The target is a bacterial Endonuclease V.

Target sequence: MNLLKEKILAIDVHYKESYAKTVGVLFHWDSESPIDIKSVNISEVKEYIPGQFYKRELPCILKLLEQIDVKTLDIIIVDGHVYINNERELGLGGHLYESLRGTIPIIGVAKKSFYNTEKVTQPLYRGKSKNPLFISSIGINTAIAMKKVEQMKGKYRIPDILKILDTKTKEN

Starting nanobody, numbered sequentially along the chain rather than by an antibody scheme: EVQLVESGGGLVQAGGSLRLSCAASGSLSIYFRAGWYRQAPGKQRVVVASIRKHGHTAYSNSVKGRFTISRDNAKNTVYLQMNSLKPEDTAVYYCWLRKVGEPPYWGQGTQVTVSS

The two are predicted to dock like this:
Amino acid sequence: MNLLKEKILAIDVHYKESYAKTVGVLFHWDSESPIDIKSVNISEVKEYIPGQFYKRELPCILKLLEQIDVKTLDIIIVDGHVYINNERELGLGGHLYESLRGTIPIIGVAKKSFYNTEKVTQPLYRGKSKNPLFISSIGINTAIAMKKVEQMKGKYRIPDILKILDTKTKEN
Amino acid sequence: EVQLVESGGGLVQAGGSLRLSCAASGSLSIYFRAGWYRQAPGKQRVVVASIRKHGHTAYSNSVKGRFTISRDNAKNTVYLQMNSLKPEDTAVYYCWLRKVGEPPYWGQGTQVTVSS
């Protein structure tokens, strides 16, 4: 047991015809593969509402977290934004942070940006990709969060651990 | 740069107790995790206890039930209460603090010697 290493959980949700599959991967920053993988299927998924997408995804994430001793985590990574505009209106990551009563820092790693977010996100270019990831955070300095994501293993835009997560959420 | 000063070490007989203190030169509240590691002569450093900003503690198997870590934000101090000490606990004990995503800051250490 290495009590000094940070323990990170990355979570993603994939919506299927009759359920949402939510997957979490546990890892350390220097990991090439997950330490552990958890999943849950949720059969009563709320409808998508533009501008309020967290209302669909957050309950799925919270259900997965019931399987995990969240007090042992140092960081949670979500596929989405912490804030949805420069006025710091909360996105998925911000609402998750509040649901956990601010006890665990959140990093948002999003593939697309919203308008008017340049003060609350930082673009991160990895590999040879011309399309950045958009990094936001709460509970951790965003420049530090961006550097940690930049240094994750992998040759491409998406770090290897996050690609494994994406693949696992899409599996049947 | 935070400075960390450990105190409370010394010589104690097996079965005895010691309380280590780690005074921080700045606000403890900005550090998400704090803890203690120890290093016995000729051995690698081993982290023995950690405490998160919000109170969650973790211990190595070798000290569970005997050691208790705590923090006092008003005094900017981290403590390690060590009970039922064994000769195997003999080491230099170092405190550490870290911010999320950053490497830890380390103290200079305090010697604990447990005689049989």
């Amino acid at each position: 047991m290495n009590l000094l290493k940070e323990k990170i959980l990355a979570i993603d949700v994939h919506y299927k015809e009759s359920y949402a599959k939510t997957v979490g991967v546990l890892f350390h920053w220097d990991s090439e593969s997950p330490i552990d993988i958890k999943s849950v299927n949720i059969s009563e998924v709320k409808e998508y509402i533009p501008g309020q997408f967290y209302k669909r995804e957050l309950p799925c994430i919270l259900k997965l977290l019931e399987q995990i001793d969240v007090k042992t985590l140092d960081i949670i990574i979500v596929d989405g934004h912490v804030y949805i505009n420069n006025e710091r209106e909360l996105g998925l990551g911000g609402h998750l942070y509040e649901s956990l009563r601010g006890t665990i820092p959140i990093i948002g790693v999003a593939k697309k940006s919203f308008y008017n977010t340049e003060k609350v996100t930082q673009p991160l270019y990895r590999g040879k990709s011309k399309n950045p990831l958009f990094i936001s955070s709460i509970g951790i300095n965003t420049a530090i969060a961006m550097k940690k994501v930049e240094q994750m293993k992998g040759k491409y835009r998406i770090p290897d651990i996050l690609k494994i997560l994406d693949t696992k959420t899409k599996e049947n | 740069e935070v400075q960390l000063v450990e105190s409370g070490g010394g010589l104690v007989q097996a079965g005895g107790s010691l309380r280590l203190s780690c005074a921080a030169s700045g606000s403890l509240s900005i550090y998400f995790r704090a803890g203690w590691y120890r290093q016995a002569p000729g051995k690698q450093r081993v982290v023995v206890a950690s405490i998160r900003k919000h109170g969650h503690t973790a211990y190595s198997n070798s000290v569970k039930g005997r050691f208790t870590i705590s923090r006092d934000n008003a005094k900017n101090t981290v403590y390690l209460q060590m009970n039922s000490l064994k000769p195997e606990d003999t080491a230099v004990y170092y405190c550490w603090l870290r911010k999320v995503g950053e490497p830890p800051y380390w103290g200079q250490g305090t010697q604990v010697t447990v005689s049989s």

Every structure and every effect on binding described here comes from computation, not from measurement.

## Trial 1: positions 54 and 98

We substitute His54Tyr in the nanobody's CDR2 and Arg98Lys in CDR3, and predicted binding is stronger. Tyrosine lies against the target's Thr103, just as histidine did. The clearer change is at 98, where arginine's hydrogen bond to the backbone of target Leu4 gives way to a salt bridge between lysine and target Glu6. That charge pairing is a plausible source of the gain, although we cannot separate the two substitutions. Both are carried forward in the running best.

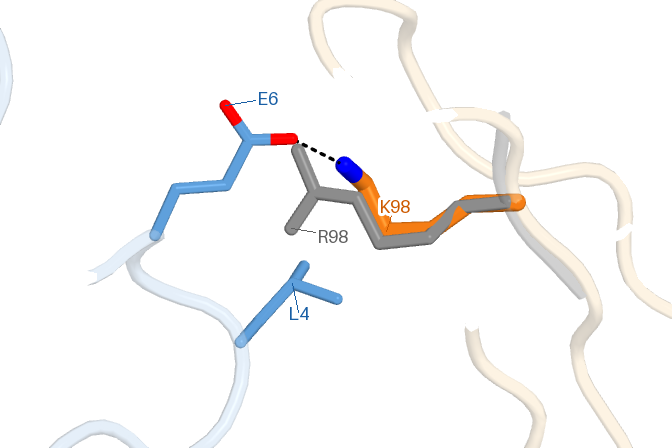
Arg98Lys near target Leu4 and Glu6, with the old side chain in gray, the new one in orange and the target's residues in blue. These views use one predicted model apiece and draw its polar contacts as dashes; only those that persist from model to model count as bonds in the text.

## Trial 2: positions 54 and 100

With Tyr54Phe and Val100Ile, the design ranks lower than the running best. Phenylalanine still touches target Thr103, and isoleucine, in CDR3, meets the same hydrophobic patch as valine: the target's Ile75, Pro105 and Ile140. One side chain loses a hydroxyl and the other gains a carbon, but the unchanged contacts do not explain the result. We keep neither.

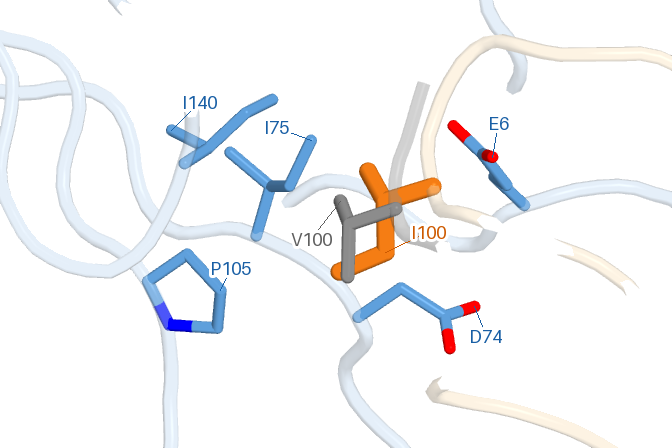
Val100Ile beside target Ile75, Pro105 and Ile140.

## Trial 3: positions 50 and 104

Ser50Ile in CDR2, paired with Pro104Phe in CDR3, has a strongly negative predicted effect. In the running best, Ser50 only grazes target Leu3, and Pro104 only grazes target Leu4. Larger hydrophobic groups could in principle fill such gaps, but this variant has no reliable placement on the target. Crowding, or the loss of proline's hold on the loop shape, may be responsible.

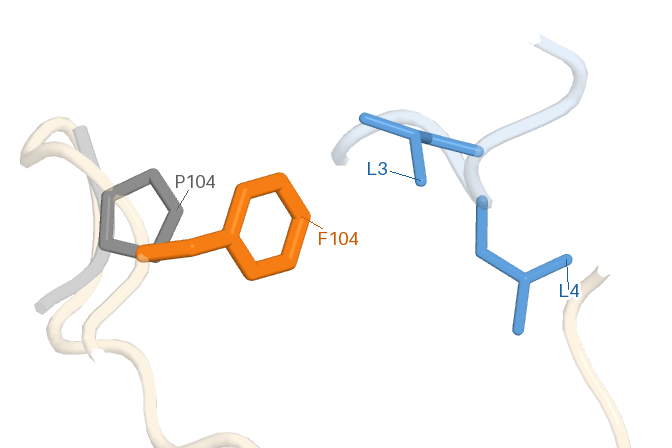
Pro104Phe near target Leu3 and Leu4.

## Trial 4: positions 52 and 100

The combination of Arg52Trp and Val100Met comes out far behind in the prediction. Arg52, in CDR2, rests against target Thr72, hydrogen-bonds to its backbone and forms a salt bridge with target Asp74. Val100 sits on the hydrophobic patch. Here we remove a charge at one site and put a long, flexible chain at the other. The resulting complex is too uncertain to show new contacts, and this trial alone cannot assign the loss.

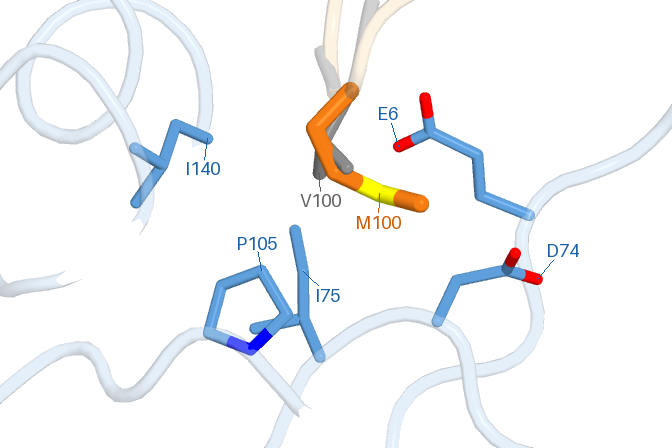
Val100Met with target Ile75, Pro105 and Ile140.

## Trial 5: positions 58 and 100

Next come Ala58Leu, in CDR2, and Val100Ile, and predicted binding is much weaker. Leucine makes real contact with target Leu3, which alanine hardly reached. Ile100 retains the target's Ile75 and Ile140 but trades Pro105 for Asp74. Putting a hydrocarbon beside that carboxylate may be costly, though either substitution could be at fault. An added hydrophobic contact is evidently no guarantee of improvement.

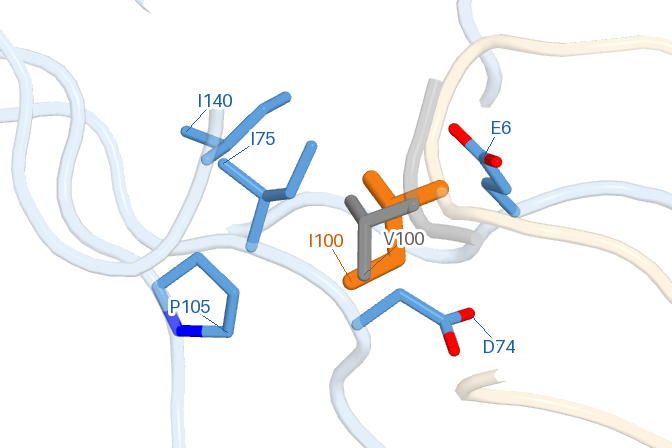
Val100Ile among target Asp74, Ile75, Pro105 and Ile140.

## Trial 6: positions 32 and 54

When we combine Phe32Tyr in CDR1 with Tyr54His, the predicted effect is negative. Phe32 lies against the target's Asp74 and Pro105. Tyrosine stays on Asp74 and adds a hydrogen bond to the backbone of target Leu73, but loses Pro105. The restored His54 still touches target Thr103. Perhaps the new bond does not repay the lost packing, or perhaps position 54 prefers tyrosine; the pair leaves that open.

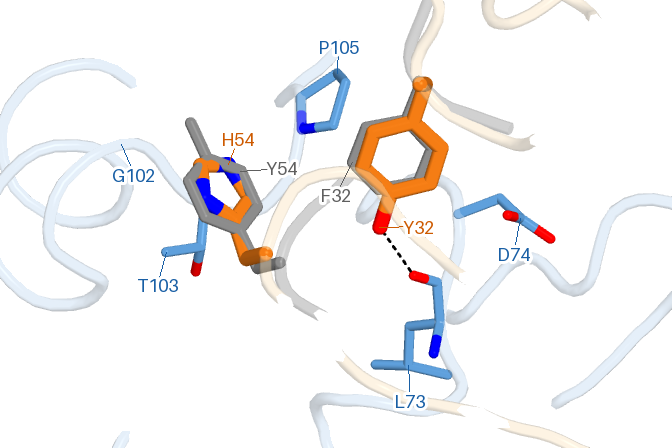
Phe32Tyr and Tyr54His near target Leu73, Asp74, Thr103 and Pro105.

## Trial 7: positions 59 and 100

Tyr59Arg together with Val100Ile ranks far lower. Position 59, in CDR2, is peripheral: tyrosine brushes target Leu3, and arginine merely brushes target Met1. Ile100 again exchanges the target's Pro105 for Asp74, as in trial 5. All the designs with Ile100 so far have fallen behind, which suggests that valine fits better, but each carries a second substitution.

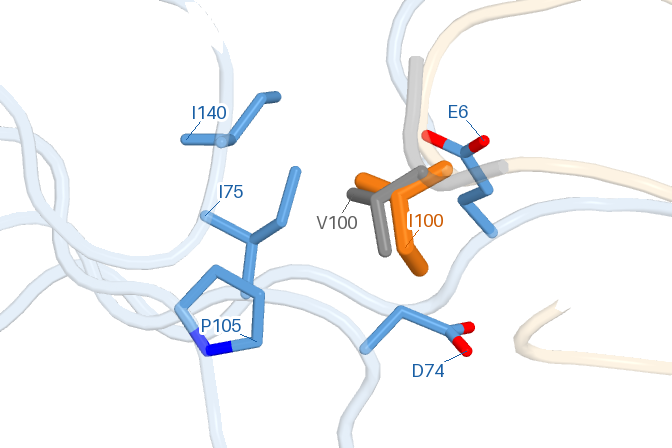
Val100Ile shown with target Asp74, Ile75, Pro105 and Ile140.

## Trial 8: positions 54 and 100

Two polar substitutions, Tyr54Asn and Val100Thr, give weaker predicted binding. Asparagine keeps target Thr103 and also reaches target Lys71, touching it and hydrogen-bonding to its backbone. Threonine holds on to the target's Ile75 and Pro105 but loses Ile140. It has valine's shape with a hydroxyl in place of a methyl, which probably suits this oily patch less well.

Other contacts shift too. The nanobody's Phe32 moves from target Asp74 to Thr103, and its Lys98 presses closer to target Glu6. Its Arg33 gains contact with target Leu4 but loses a hydrogen bond to the backbone of target Lys5. With so much moving, no single cause stands out.

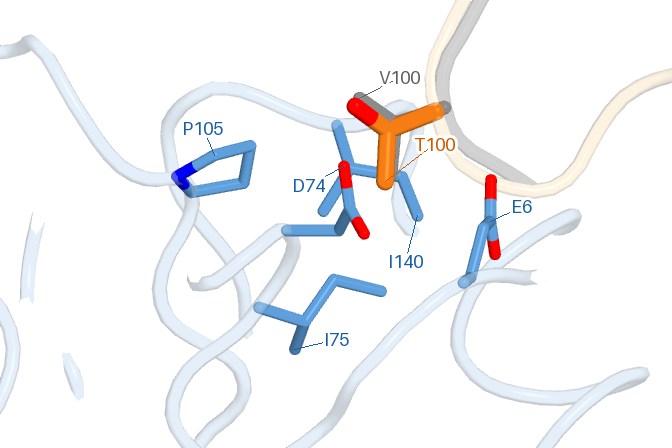
Val100Thr next to target Ile75, Pro105 and Ile140.

## Trial 9: position 32

Phe32Arg, on its own, comes out behind in the prediction. Where phenylalanine simply lay against the target's Asp74 and Pro105, arginine keeps Pro105, forms a salt bridge with Asp74 and hydrogen-bonds to the backbone of target Leu73 and Thr103. These contacts look attractive and do not explain the loss. One possibility is excess positive charge, since the nanobody's Arg33 and Arg52 already pair with that same aspartate.

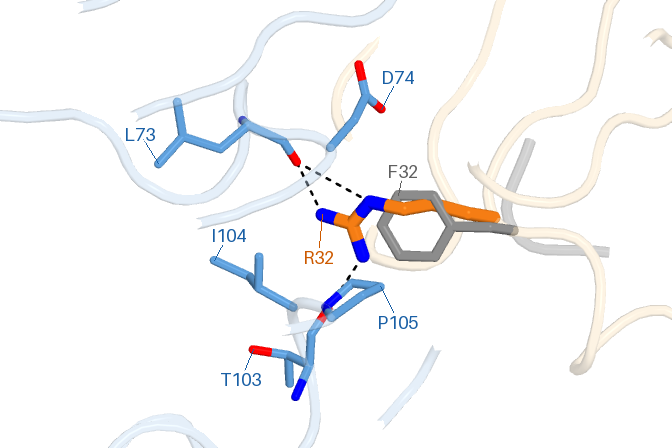
Phe32Arg with target Leu73, Asp74, Thr103 and Pro105.

## Trial 10: position 33

For Arg33Gly in CDR1, predicted binding is far weaker. Arg33 ties together two stretches of the target, with hydrogen bonds to the backbone of Leu3 and Lys5 and a salt bridge to Asp74. Glycine has no side chain to do either job, and no dependable binding arrangement emerges. This arginine looks like an anchor. The running best is still the design from trial 1.

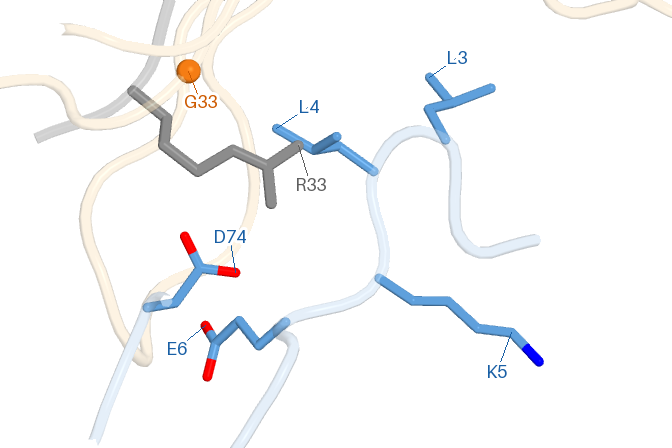
Arg33Gly near target Leu3, Lys5 and Asp74.

## Trial 11: position 52

Now we take Arg52Trp alone, and the design ranks higher. Arginine's contacts with target Thr72 and its salt bridge to target Asp74 are replaced by a hydrogen bond from tryptophan to Asp74. Fewer contacts do not readily explain a gain. We might infer that a neutral donor is enough here, because the nanobody's Arg33 already balances the aspartate's charge.

Trp52 joins the running best. Since trial 4 differs from this design only by Val100Met, its large drop now points to the methionine, at least alongside Trp52.

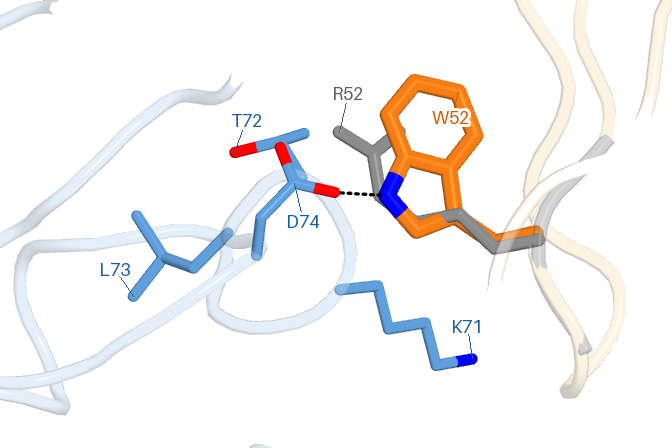
Arg52Trp beside target Thr72 and Asp74.

## Trial 12: position 33

The predicted effect of Arg33Asn is large and negative. In the new running best, Arg33 hydrogen-bonds to the backbone of target Leu3 and pairs with target Asp74. Asparagine can donate hydrogen bonds, but it is short and uncharged, and the variant finds no trustworthy position on the target. Polarity alone appears insufficient.

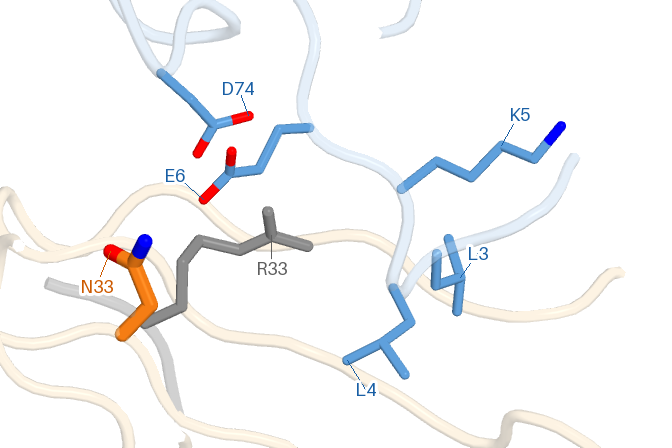
Arg33Asn, with the variant laid onto the earlier design's pose, near target Leu3 and Asp74.

## Trial 13: positions 33 and 104

Arg33Thr with Pro104Ile falls far behind in the prediction. Threonine is too short to be likely to span the target's Leu3 and Asp74 as arginine does. Isoleucine replaces a proline that now rests on target Leu4. The modelled complex is unreliable, so there are no new contacts to read. Losing Arg33 could account for the whole drop, which leaves us knowing little about Ile104.

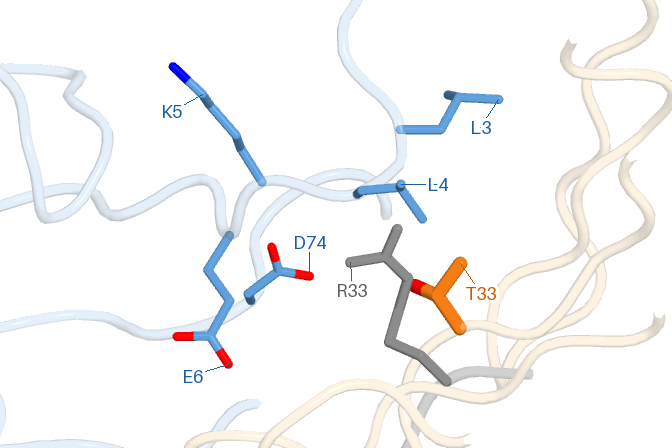
Arg33Thr with target Leu3, Leu4 and Asp74.

## Trial 14: position 101

With Gly101Lys in CDR3, the design ranks much lower. Gly101 hydrogen-bonds through its backbone to target Glu6. A lysine might seem a natural partner for that glutamate, yet the variant cannot be placed with confidence. Glycine may allow a backbone conformation that other residues resist, or there may be no room for a side chain.

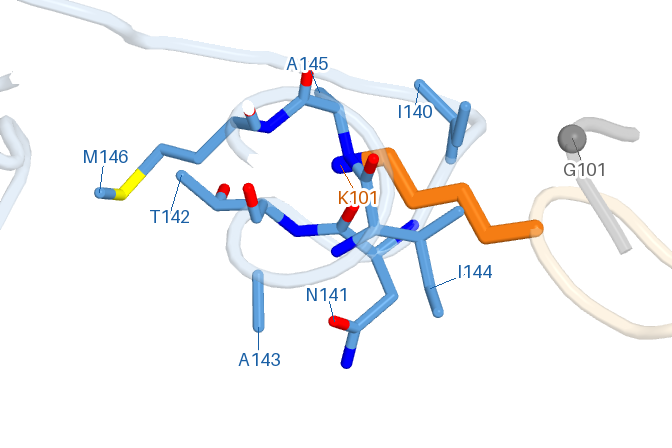
Gly101Lys, with the variant laid onto the earlier design's pose, beside the target stretch from Ile140 to Met146.

## Trial 15: position 98

Lys98His makes predicted binding much weaker. Lysine forms a salt bridge with target Glu6, whereas histidine is shorter and mostly uncharged at neutral pH, and the variant yields no convincing complex. Both lysine and the original arginine support a modelled interface, so this position seems to need a long, positively charged side chain.

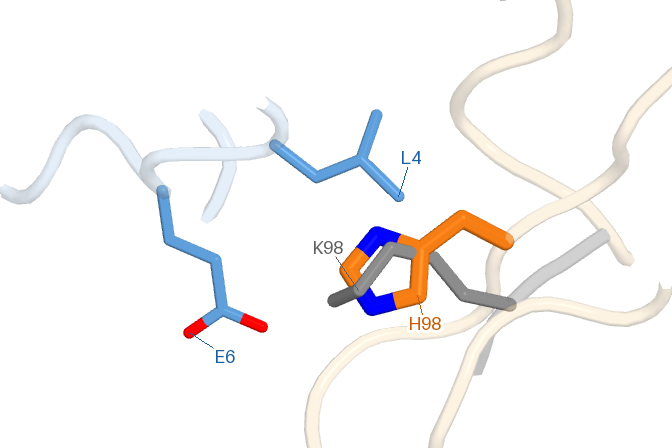
Lys98His near target Leu4 and Glu6.

## Trial 16: positions 58 and 101

Ala58Gly and Gly101Asp together have a sharply negative predicted effect, and the binding geometry becomes uncertain. Ala58 has only a glancing contact with target Leu3 to lose. At 101, aspartate would bring a negative charge near target Glu6, the partner of glycine's backbone. Lysine also fared badly there, so needing glycine is a simpler inference than charge repulsion, although Gly58 may contribute.

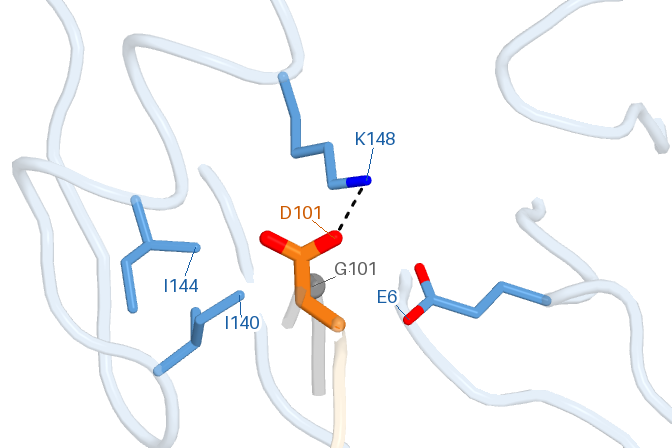
Gly101Asp with target Glu6, Ile140, Ile144 and Lys148.

## Trial 17: positions 32 and 58

We pair Phe32Arg with Ala58Glu, and the design comes out ahead in the prediction. Glu58 replaces alanine's faint touch on target Leu3 with a salt bridge to target Lys7. Arg32 forms a salt bridge with target Asp74, hydrogen-bonds to the backbone of target Leu73 and Thr103, and lies against target Ile104 instead of Pro105. Nearby, the nanobody's Trp52 gains contact with the target's Lys7 and Thr72, and its Tyr54 takes over target Lys71 from His56.

Why does this differ from trial 9? With Arg52 gone, there may be room for another positive charge at target Asp74. Alternatively, Glu58 may supply the gain. No variant separates these explanations, and both substitutions are kept.

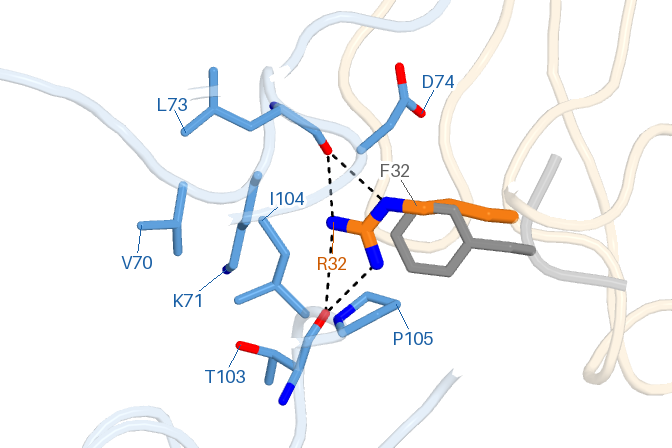
Phe32Arg with target Leu73, Asp74, Thr103, Ile104 and Pro105.

## What the predictions favor

The overall best is the design from trial 17, carrying Phe32Arg, Arg52Trp, His54Tyr, Ala58Glu and Arg98Lys. Its modelled interface is confident, and its predicted binding is much stronger than that of the starting nanobody.

Final sequence: EVQLVESGGGLVQAGGSLRLSCAASGSLSIYRRAGWYRQAPGKQRVVVASIWKYGHTEYSNSVKGRFTISRDNAKNTVYLQMNSLKPEDTAVYYCWLKKVGEPPYWGQGTQVTVSS

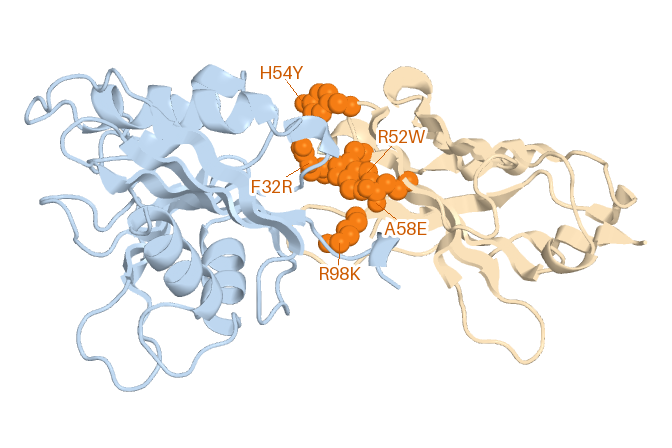
The whole final complex, with the target in pale blue, the nanobody in pale orange and side chains that differ from the start as orange spheres.

The predictions favor a binder that meets three charged target residues. Target Asp74 is the hub, with Arg33 as its anchor, Trp52 as a neutral hydrogen-bond donor and, in the company of Trp52 and Glu58, Arg32 as another charged partner. Target Glu6 takes Lys98 and the backbone of Gly101. Target Lys7 pairs with Glu58.

Around these, they favor close packing: compact, nonpolar Val100 on the target's Ile75 and Pro105, and Tyr54 on its Lys71 and Thr103. The nanobody's Val47, Trp96 and Trp106 cover the target's Leu3 and Leu4, although no trial varies them.

They argue most clearly against short, neutral side chains at nanobody positions 33 and 98, and against replacing Gly101. Larger or more polar residues at 100, and added hydrophobic bulk at 50, 58 or 104, also look unpromising, though that evidence comes from paired substitutions. And with Arg33 and Arg52 both present, they disfavor yet another arginine at target Asp74, however good its contacts look.